What a Helical Groove Asks of a Small Partner

Let's begin with the chemistry of the site. The target is the ALIX V-shaped domain-containing protein from rosids, and the surface that concerns us is built almost entirely from helices. Leucines, isoleucines and methionines offer greasy ground, but lysines, arginines and glutamates run in among them. A partner has to bury enough oily surface to hold on, yet every charge it passes must be answered, or at least not offended. Our partner is a minibinder of 80 residues, two helices joined by a loop.

Everything you will hear, structures and outcomes alike, was calculated from models and interface scores; nothing was measured at the bench. Whether any of these proteins really binds is unknown.

The target sequence: MSILDRRPIESALPTLARPIMSLDANEDAIVGALKQSLRQLETLGAQRAGLEDMLKEMKRKDDILPKLMTSTGSYEDLFKKELSKYDPICEDIAQNIEAQEQLLMQIQNC
The starting binder: MPELAEEAEEDLRDFVDSASDELEELAKSIKPKEGGGTSSPEVLKKVAEFFQEIIETIIEMIEENDKPLAELFKEILEML

Predicted structure:
Amino acid sequence: MSILDRRPIESALPTLARPIMSLDANEDAIVGALKQSLRQLETLGAQRAGLEDMLKEMKRKDDILPKLMTSTGSYEDLFKKELSKYDPICEDIAQNIEAQEQLLMQIQNC
Amino acid sequence: MPELAEEAEEDLRDFVDSASDELEELAKSIKPKEGGGTSSPEVLKKVAEFFQEIIETIIEMIEENDKPLAELFKEILEML
Repeated sequence: MSILDRRPIESALPTLARPIMSLDANEDAIVGALKQSLRQLETLGAQRAGLEDMLKEMKRKDDILPKLMTSTGSYEDLFKKELSKYDPICEDIAQNIEAQEQLLMQIQNC
Repeated sequence: MPELAEEAEEDLRDFVDSASDELEELAKSIKPKEGGGTSSPEVLKKVAEFFQEIIETIIEMIEENDKPLAELFKEILEML
């Protein structure tokens, strides 16, 4: 009886429904923009998860011990070289986080 | 919120710089001309383990930033 779903509410409160329709139209535009932002956040999250998986795989395959045992150069240079392998992936992750932060600020502003 | 991303990036950079400095000191301490300077397999194994711990810490720091941001996003959604 109460709501009568979608039909009866219109007959019960037609005048309020029109102002509410105006507010609902604005809310629909806001919800649409938020849904679009959600898809963008999901894309950023998926990209970041892939980059983090690449880090874990690189660490799993990384074995510095044989390189330490056969090094003819500086151990310091070896450490720097091995660490530098991770730098491009970490930089891509940092940029992804920055993009996510900017998108979250946009969502906060509606 | 640029502050949060900038802060996480700065923390990661600070850790990498500190770890690089410690690895440099370790490399100097295990060179053959220094008291324990033979490259014994046991010493090199500990060095390799330390390097792996550094990499693991970097990965954990990155994952930790991802989790708080995901939780905040869910709260915004539930307010809708």

In the starting model, the binder's second helix does much of the work. Its L44, V47 and F51 lie on target residues such as L68, F79 and I64, while its E56 forms a salt bridge with target K59. Further along, binder F73 sits on target L38 and L41. The first helix adds A27 against target Y75, E76 and F79. Each candidate below edits the best design so far, which I call the template.

The first candidate carries M1F and L44V. Binder M1, in the loop at the start of the chain, only grazes target E101 and Q108. Binder L44, early in the second helix, rests on target L68, M69 and Y75. This candidate is predicted to diminish binding, so the template stays. The model does not settle on a reliable arrangement, so there are no new contacts to read. Valine is smaller than leucine and may fill the greasy patch less well, but M1F changes too, and the two can't be separated.

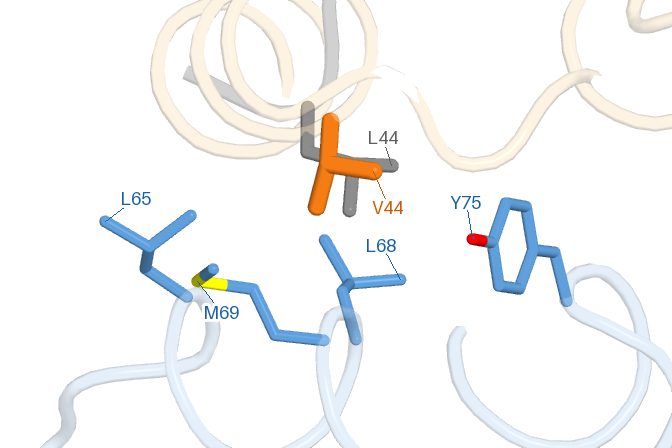
Close-up of L44V, with the old side chain in gray, the new one in orange and target residues L65, L68, M69 and Y75 in blue. Here and below, any dashes link polar atoms that lie close in one sampled model; some don't hold up in repeat predictions, and the text doesn't count them.

Next come L44T and I55L, both in the second helix. L44 has the partners we just met; binder I55 packs against target K59 and Y86. The pair underperforms the template in silico, and the template is kept. Again the pose is too uncertain to interpret. Threonine brings a polar group to an oily patch, which is a plausible cost, though I55L may contribute.

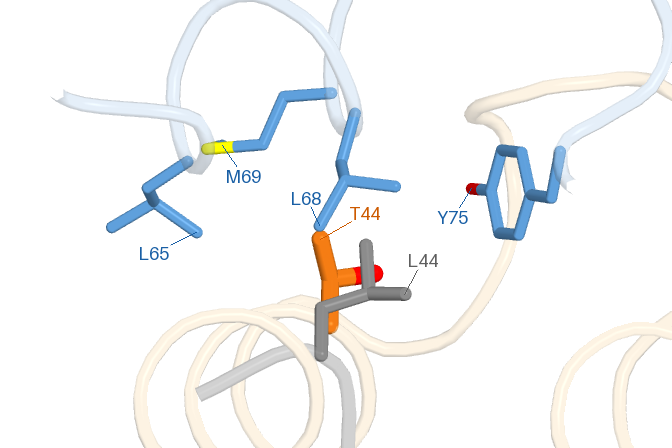
Close-up of L44T, with target residues L65, L68, M69 and Y75.

Now M1K with E56R. M1 makes only its light touch on target E101 and Q108, while E56, midway along the second helix, pairs its negative charge with target K59. By the model, this candidate is less likely to bind, and the template does not change. No dependable contacts emerge. The likely trouble is charge: R56 would set a positive group where E56 had met a positive partner. K1 arrives at the same time, so that remains an inference.

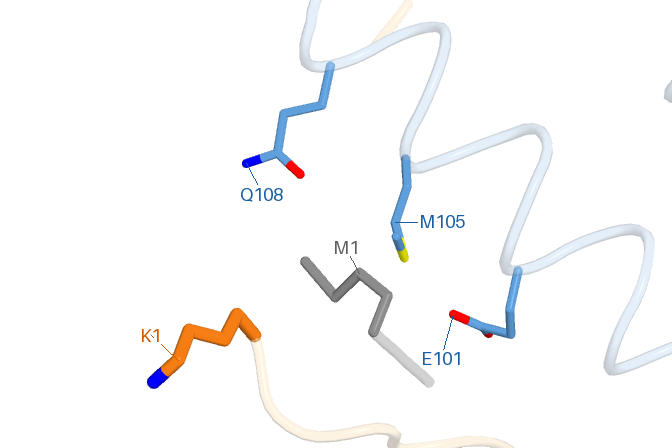
Close-up of M1K, the variant laid onto the earlier design's pose, with target residues E101, M105 and Q108.

The next candidate makes three edits in the later part of the second helix: N65L, I76A and M79L. Binder N65 and M79 have no lasting contact with the target, and I76 merely brushes I107. This candidate is predicted to boost binding by a large margin, and it becomes the template. L65 now packs against target I97, A76 lightly meets L104 and I107, and L79 just reaches Q108. Elsewhere, binder P2 gains contact with E101. Exchanging a polar asparagine for an oily leucine beside an isoleucine makes sense, but the three edits share the credit.

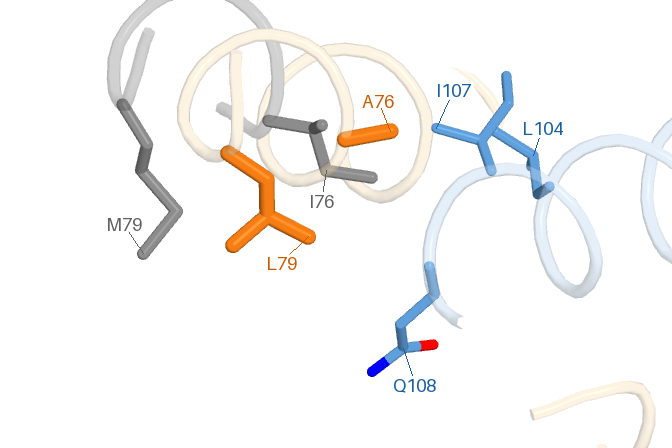
Close-up of I76A and M79L, with target residues L104, I107 and Q108.

A48G and F51L follow, one helical turn apart in the second helix. Binder A48 sits against target L65, and F51 covers I64, E82 and L83. The model puts this candidate far behind the template, which therefore stands. The new pose can't be trusted in detail. Both edits remove side-chain bulk, so lost packing is a reasonable guess, with no way to apportion the blame.

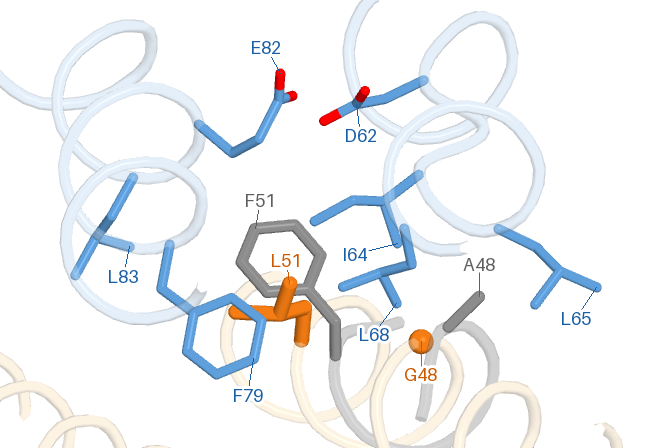
Close-up of F51L and A48G, with target residues D62, I64, L65, L68, F79, E82 and L83.

Then K31E and L44F. Binder K31 lies in the loop between the helices and has no steady partner; L44, in this template, packs on target L68 and M69. Here the candidate outperforms the template in silico and replaces it. F44 keeps L68 and M69 and also covers Y75, while E31 packs on Y75 and hydrogen-bonds to its backbone. A larger, aromatic side chain suits this oily patch, it seems, but E31 may be helping.

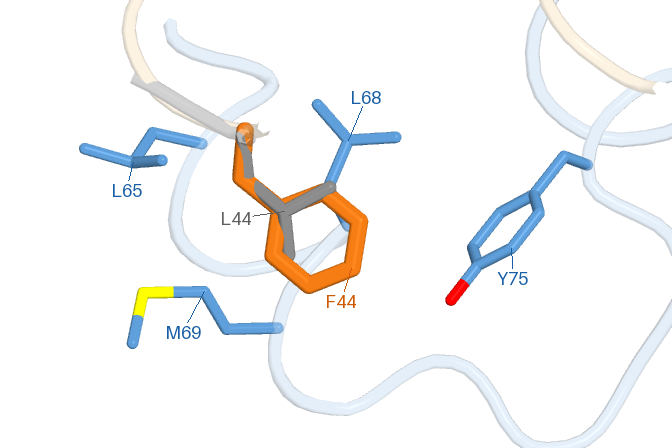
Close-up of L44F, with target residues L65, L68, M69 and Y75.

I62L and E63R are neighbors in the second helix. Binder I62 packs on target E52 and I93. Binder E63 is in a mixed position, bridged to K56 but close to the like charge of E52. Together the edits are predicted to boost binding, and this candidate is the new template. L62 now reaches R48 and L51 as well as E52 and I93. R63 reverses the old arrangement, forming a salt bridge with E52 while sitting near the like charge of K56. The whole pose shifts, and binder E9 picks up I97 and E98. The wider reach of L62 is a likely part of the gain, but not a proven one.

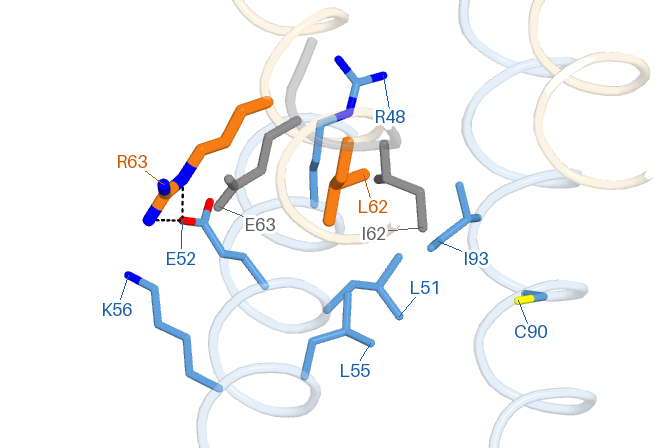
Close-up of I62L and E63R, with target residues R48, L51, E52, L55, K56, C90 and I93.

The following candidate has L65M and E75P. Binder L65 packs on target R48 and I97, and its backbone hydrogen-bonds to R48. Binder E75, farther down the same helix, packs on I107. The pair is predicted to diminish binding, leaving the template in place. M65 holds I97 and adds I93, but loses R48 altogether, and P75 has no lasting contact. Binder L80 also lets go of V31. The lost contacts at both edited sites offer a likely reason, shared between them.

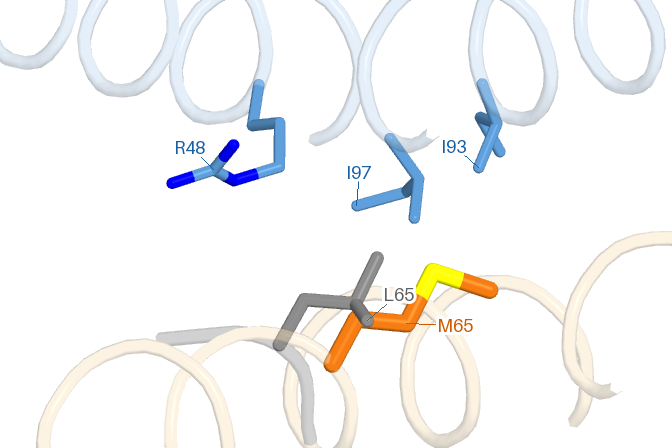
Close-up of L65M, with target residues R48, I93 and I97.

Now E3Q and L62F. Binder E3, near the start of the first helix, packs on target E101 despite their matching charges. L62 covers R48, L51, E52 and I93. In silico this candidate underperforms, and the template holds. Q3 loses its steady contact. F62 turns to L55, I89 and I93, giving up R48, L51 and E52, and binder L12 comes away from C90. The bulkier ring may simply not fit where leucine does, though E3Q is in the mix.

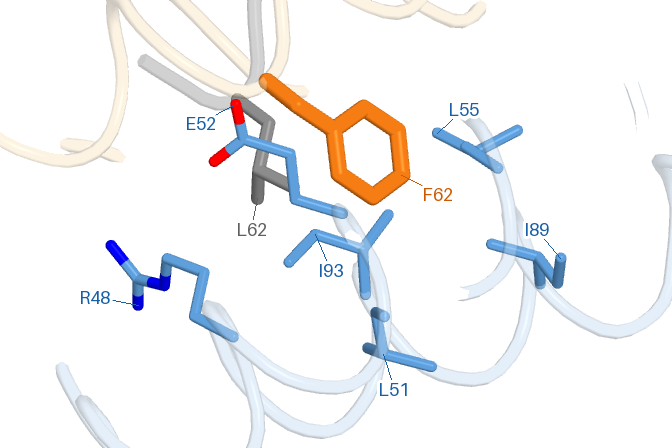
Close-up of L62F, with target residues R48, L51, E52, L55, I89 and I93.

Position 3 returns in E3N, alongside D66Q and L77T in the second helix. E3 still has its contact with target E101, D66 only skims R48, and L77 packs on L38. The model sees practically no change in binding, and the template is retained. N3 keeps a trace of E101, Q66 skims R48 as before, and T77 remains on L38. Taken together, these edits suggest that little depends on the exact side chains here, although opposing small effects could cancel.

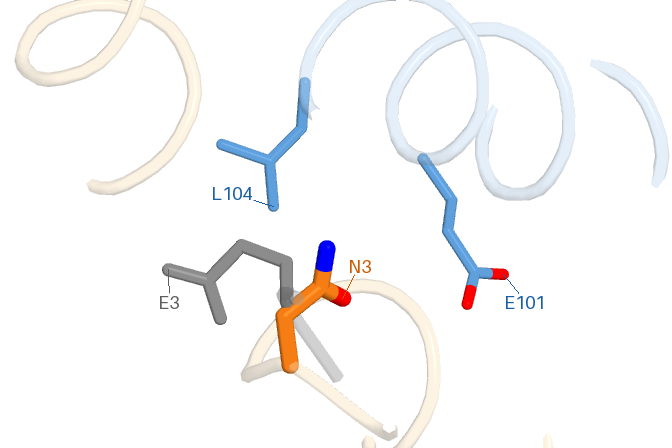
Close-up of E3N, with target residues E101 and L104.

Next, L12Y, A48K and L72Q. Binder L12, in the first helix, packs on target C90 and I93. A48 lightly touches I64 and L65. L72, late in the second helix, is surrounded by L41, L103, L104 and I107. This candidate is much less likely to bind, by the model, and the template remains. Y12 gains hydrogen bonds to D87, side chain and backbone both, but drops I93. K48 only grazes I64, and Q72 loses every steady contact as the pose shifts. A polar glutamine in such an oily setting is a fair suspect, but only one of three.

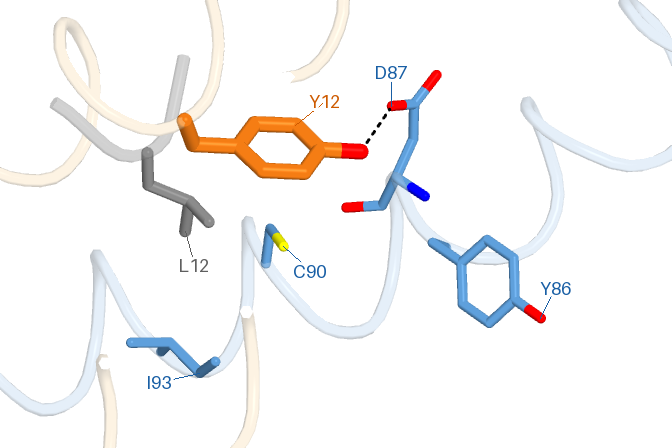
Close-up of L12Y, with target residues Y86, D87, C90 and I93.

A27F and Q52F put an aromatic ring on each helix. Binder A27 packs on target Y75, E76 and F79. Q52 lies on K59 and hydrogen-bonds to its backbone. The prediction is a large loss of binding, so the template is unchanged. F27 touches the same three residues as alanine did. F52 spreads over K59, D62 and I64, but can no longer make the hydrogen bond. Meanwhile binder E9 lets go of A94 and E98, and L12 of C90. Added bulk may be pushing the first helix out of place; the contacts don't say which ring is responsible.

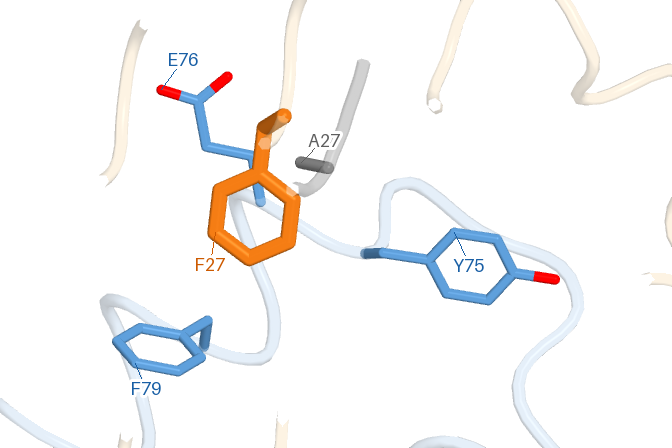
Close-up of A27F, with target residues Y75, E76 and F79.

We now try E3F and R63T. E3 packs on target E101, and R63 packs on E52 and forms a salt bridge with it, with K56 nearby. The candidate falls far short of the template in silico and is not carried forward. F3 still packs on E101. T63 manages a hydrogen bond to E52, but has no charge to offer it, and binder L23 loses L83. The missing charge pairing is a likely contributor, with E3F as a possible accomplice.

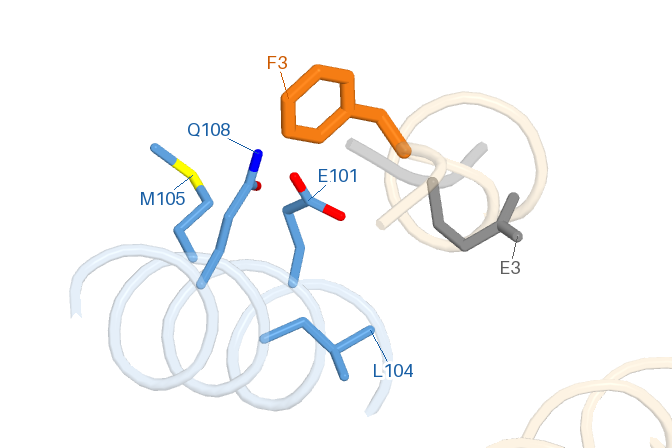
Close-up of E3F, with target residues E101, L104, M105 and Q108.

The next set is A8V, K45Y and F51Y. Binder A8, in the first helix, packs on target I97. K45, near the start of the second, just meets L65. F51 packs on I64, F79, E82 and L83. The trio is predicted to diminish binding, and we stay with the template. V8 loses I97, whereas Y45 packs on L65 and M69. Y51 gains hydrogen bonds to D62 and to the backbone of E82, yet loses F79. New polar contacts apparently don't repay the packing lost, though no single edit can be singled out.

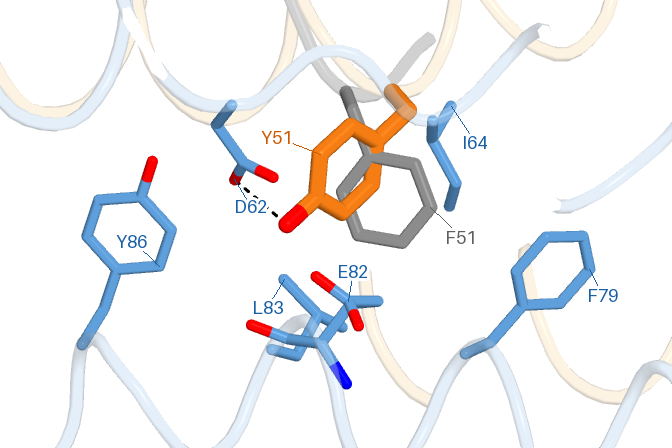
Close-up of F51Y, with target residues D62, I64, F79, E82, L83 and Y86.

A27E comes with A48L. A27 still rests on target Y75, E76 and F79, and A48 still lightly touches I64 and L65. By the model, this candidate is far less likely to bind, and the template survives. E27 keeps all three neighbors, and L48 packs more firmly on I64. Yet binder F44 loses Y75, and Q52 loses its hydrogen bond to the K59 backbone. Both alanines have given way to something larger, so crowding is a sensible inference.

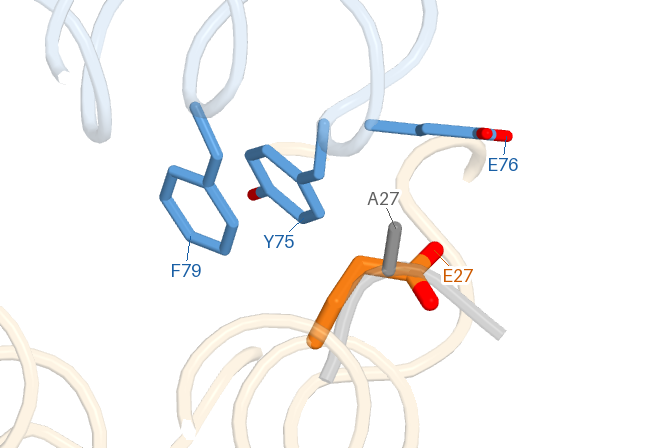
Close-up of A27E, with target residues Y75, E76 and F79.

Now E9K and I55P. Binder E9, in the first helix, packs on target A94, I97 and E98, with its charge matching that of E98. I55 packs on L55, K59 and Y86. This candidate outperforms the template in silico and takes its place. K9 keeps A94 and I97 and forms a salt bridge with E98; P55 retains all of its neighbor's old partners. Turning a repulsion into an attraction is the readiest explanation, while the contacts show no clear benefit from P55.

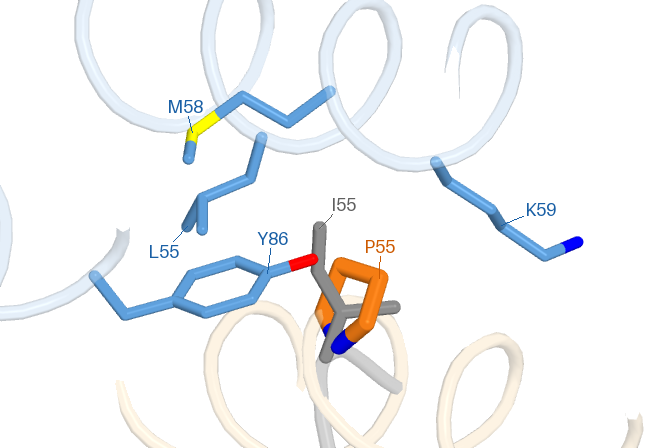
Close-up of I55P, with target residues L55, M58, K59 and Y86.

Then E56D and D66N. Binder E56 packs on target K59 and forms a salt bridge with it, while D66 barely meets R48. Predicted binding is about level with the template, so the template stays. D56 preserves the salt bridge and N66 the faint touch. The shorter acid still carries the charge that K59 can pair with, which fits the flat result.

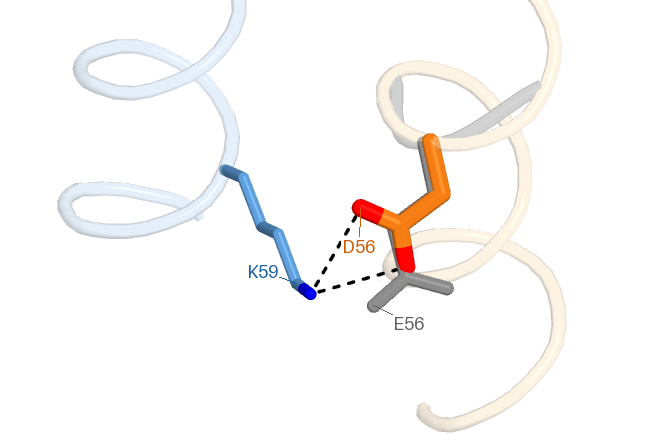
Close-up of E56D, with target residue K59.

That leaves the candidate with E9K and I55P as the best overall, predicted to bind far better than the starting design.

The final binder: MPELAEEAKEDLRDFVDSASDELEELAKSIEPKEGGGTSSPEVFKKVAEFFQEIPETIIEMLRELDKPLAELFKEALELL

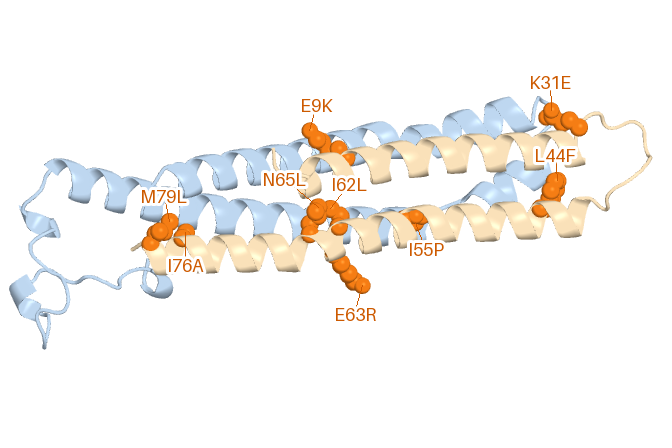
The whole final complex, with the target in pale blue, the binder in pale orange and the side chains that differ from the start as orange spheres.

So what does this target want from a binder? The predictions favor an oily second helix, fitted with some care. At position 44, facing L68, M69 and Y75, phenylalanine appears in a gain, while valine and threonine appear in losses. Phenylalanine also looks best kept at 51, where leucine and tyrosine both accompany setbacks. Leucine is favored at 62, 65 and 72, although each of those lessons comes from edits made in company.

Small residues have their place too. Alanine at 27 and 48 is the safer choice: every replacement tried there came in a candidate that fell far behind, always with a partner edit. For charge, the predictions favor a positive residue at 9 to meet E98, arginine at 63 to meet E52, and an acid at 56 to meet K59. Q52, with its hydrogen bond to the K59 backbone, also seems worth keeping. Position 66 looks tolerant, since its edits appear in both of the level results.

What to avoid, then, is polarity in the oily patches, bulk where alanine fits, and a charge facing its own kind when an opposite one could be there. These are the model's preferences, and only an experiment can tell us whether the protein shares them.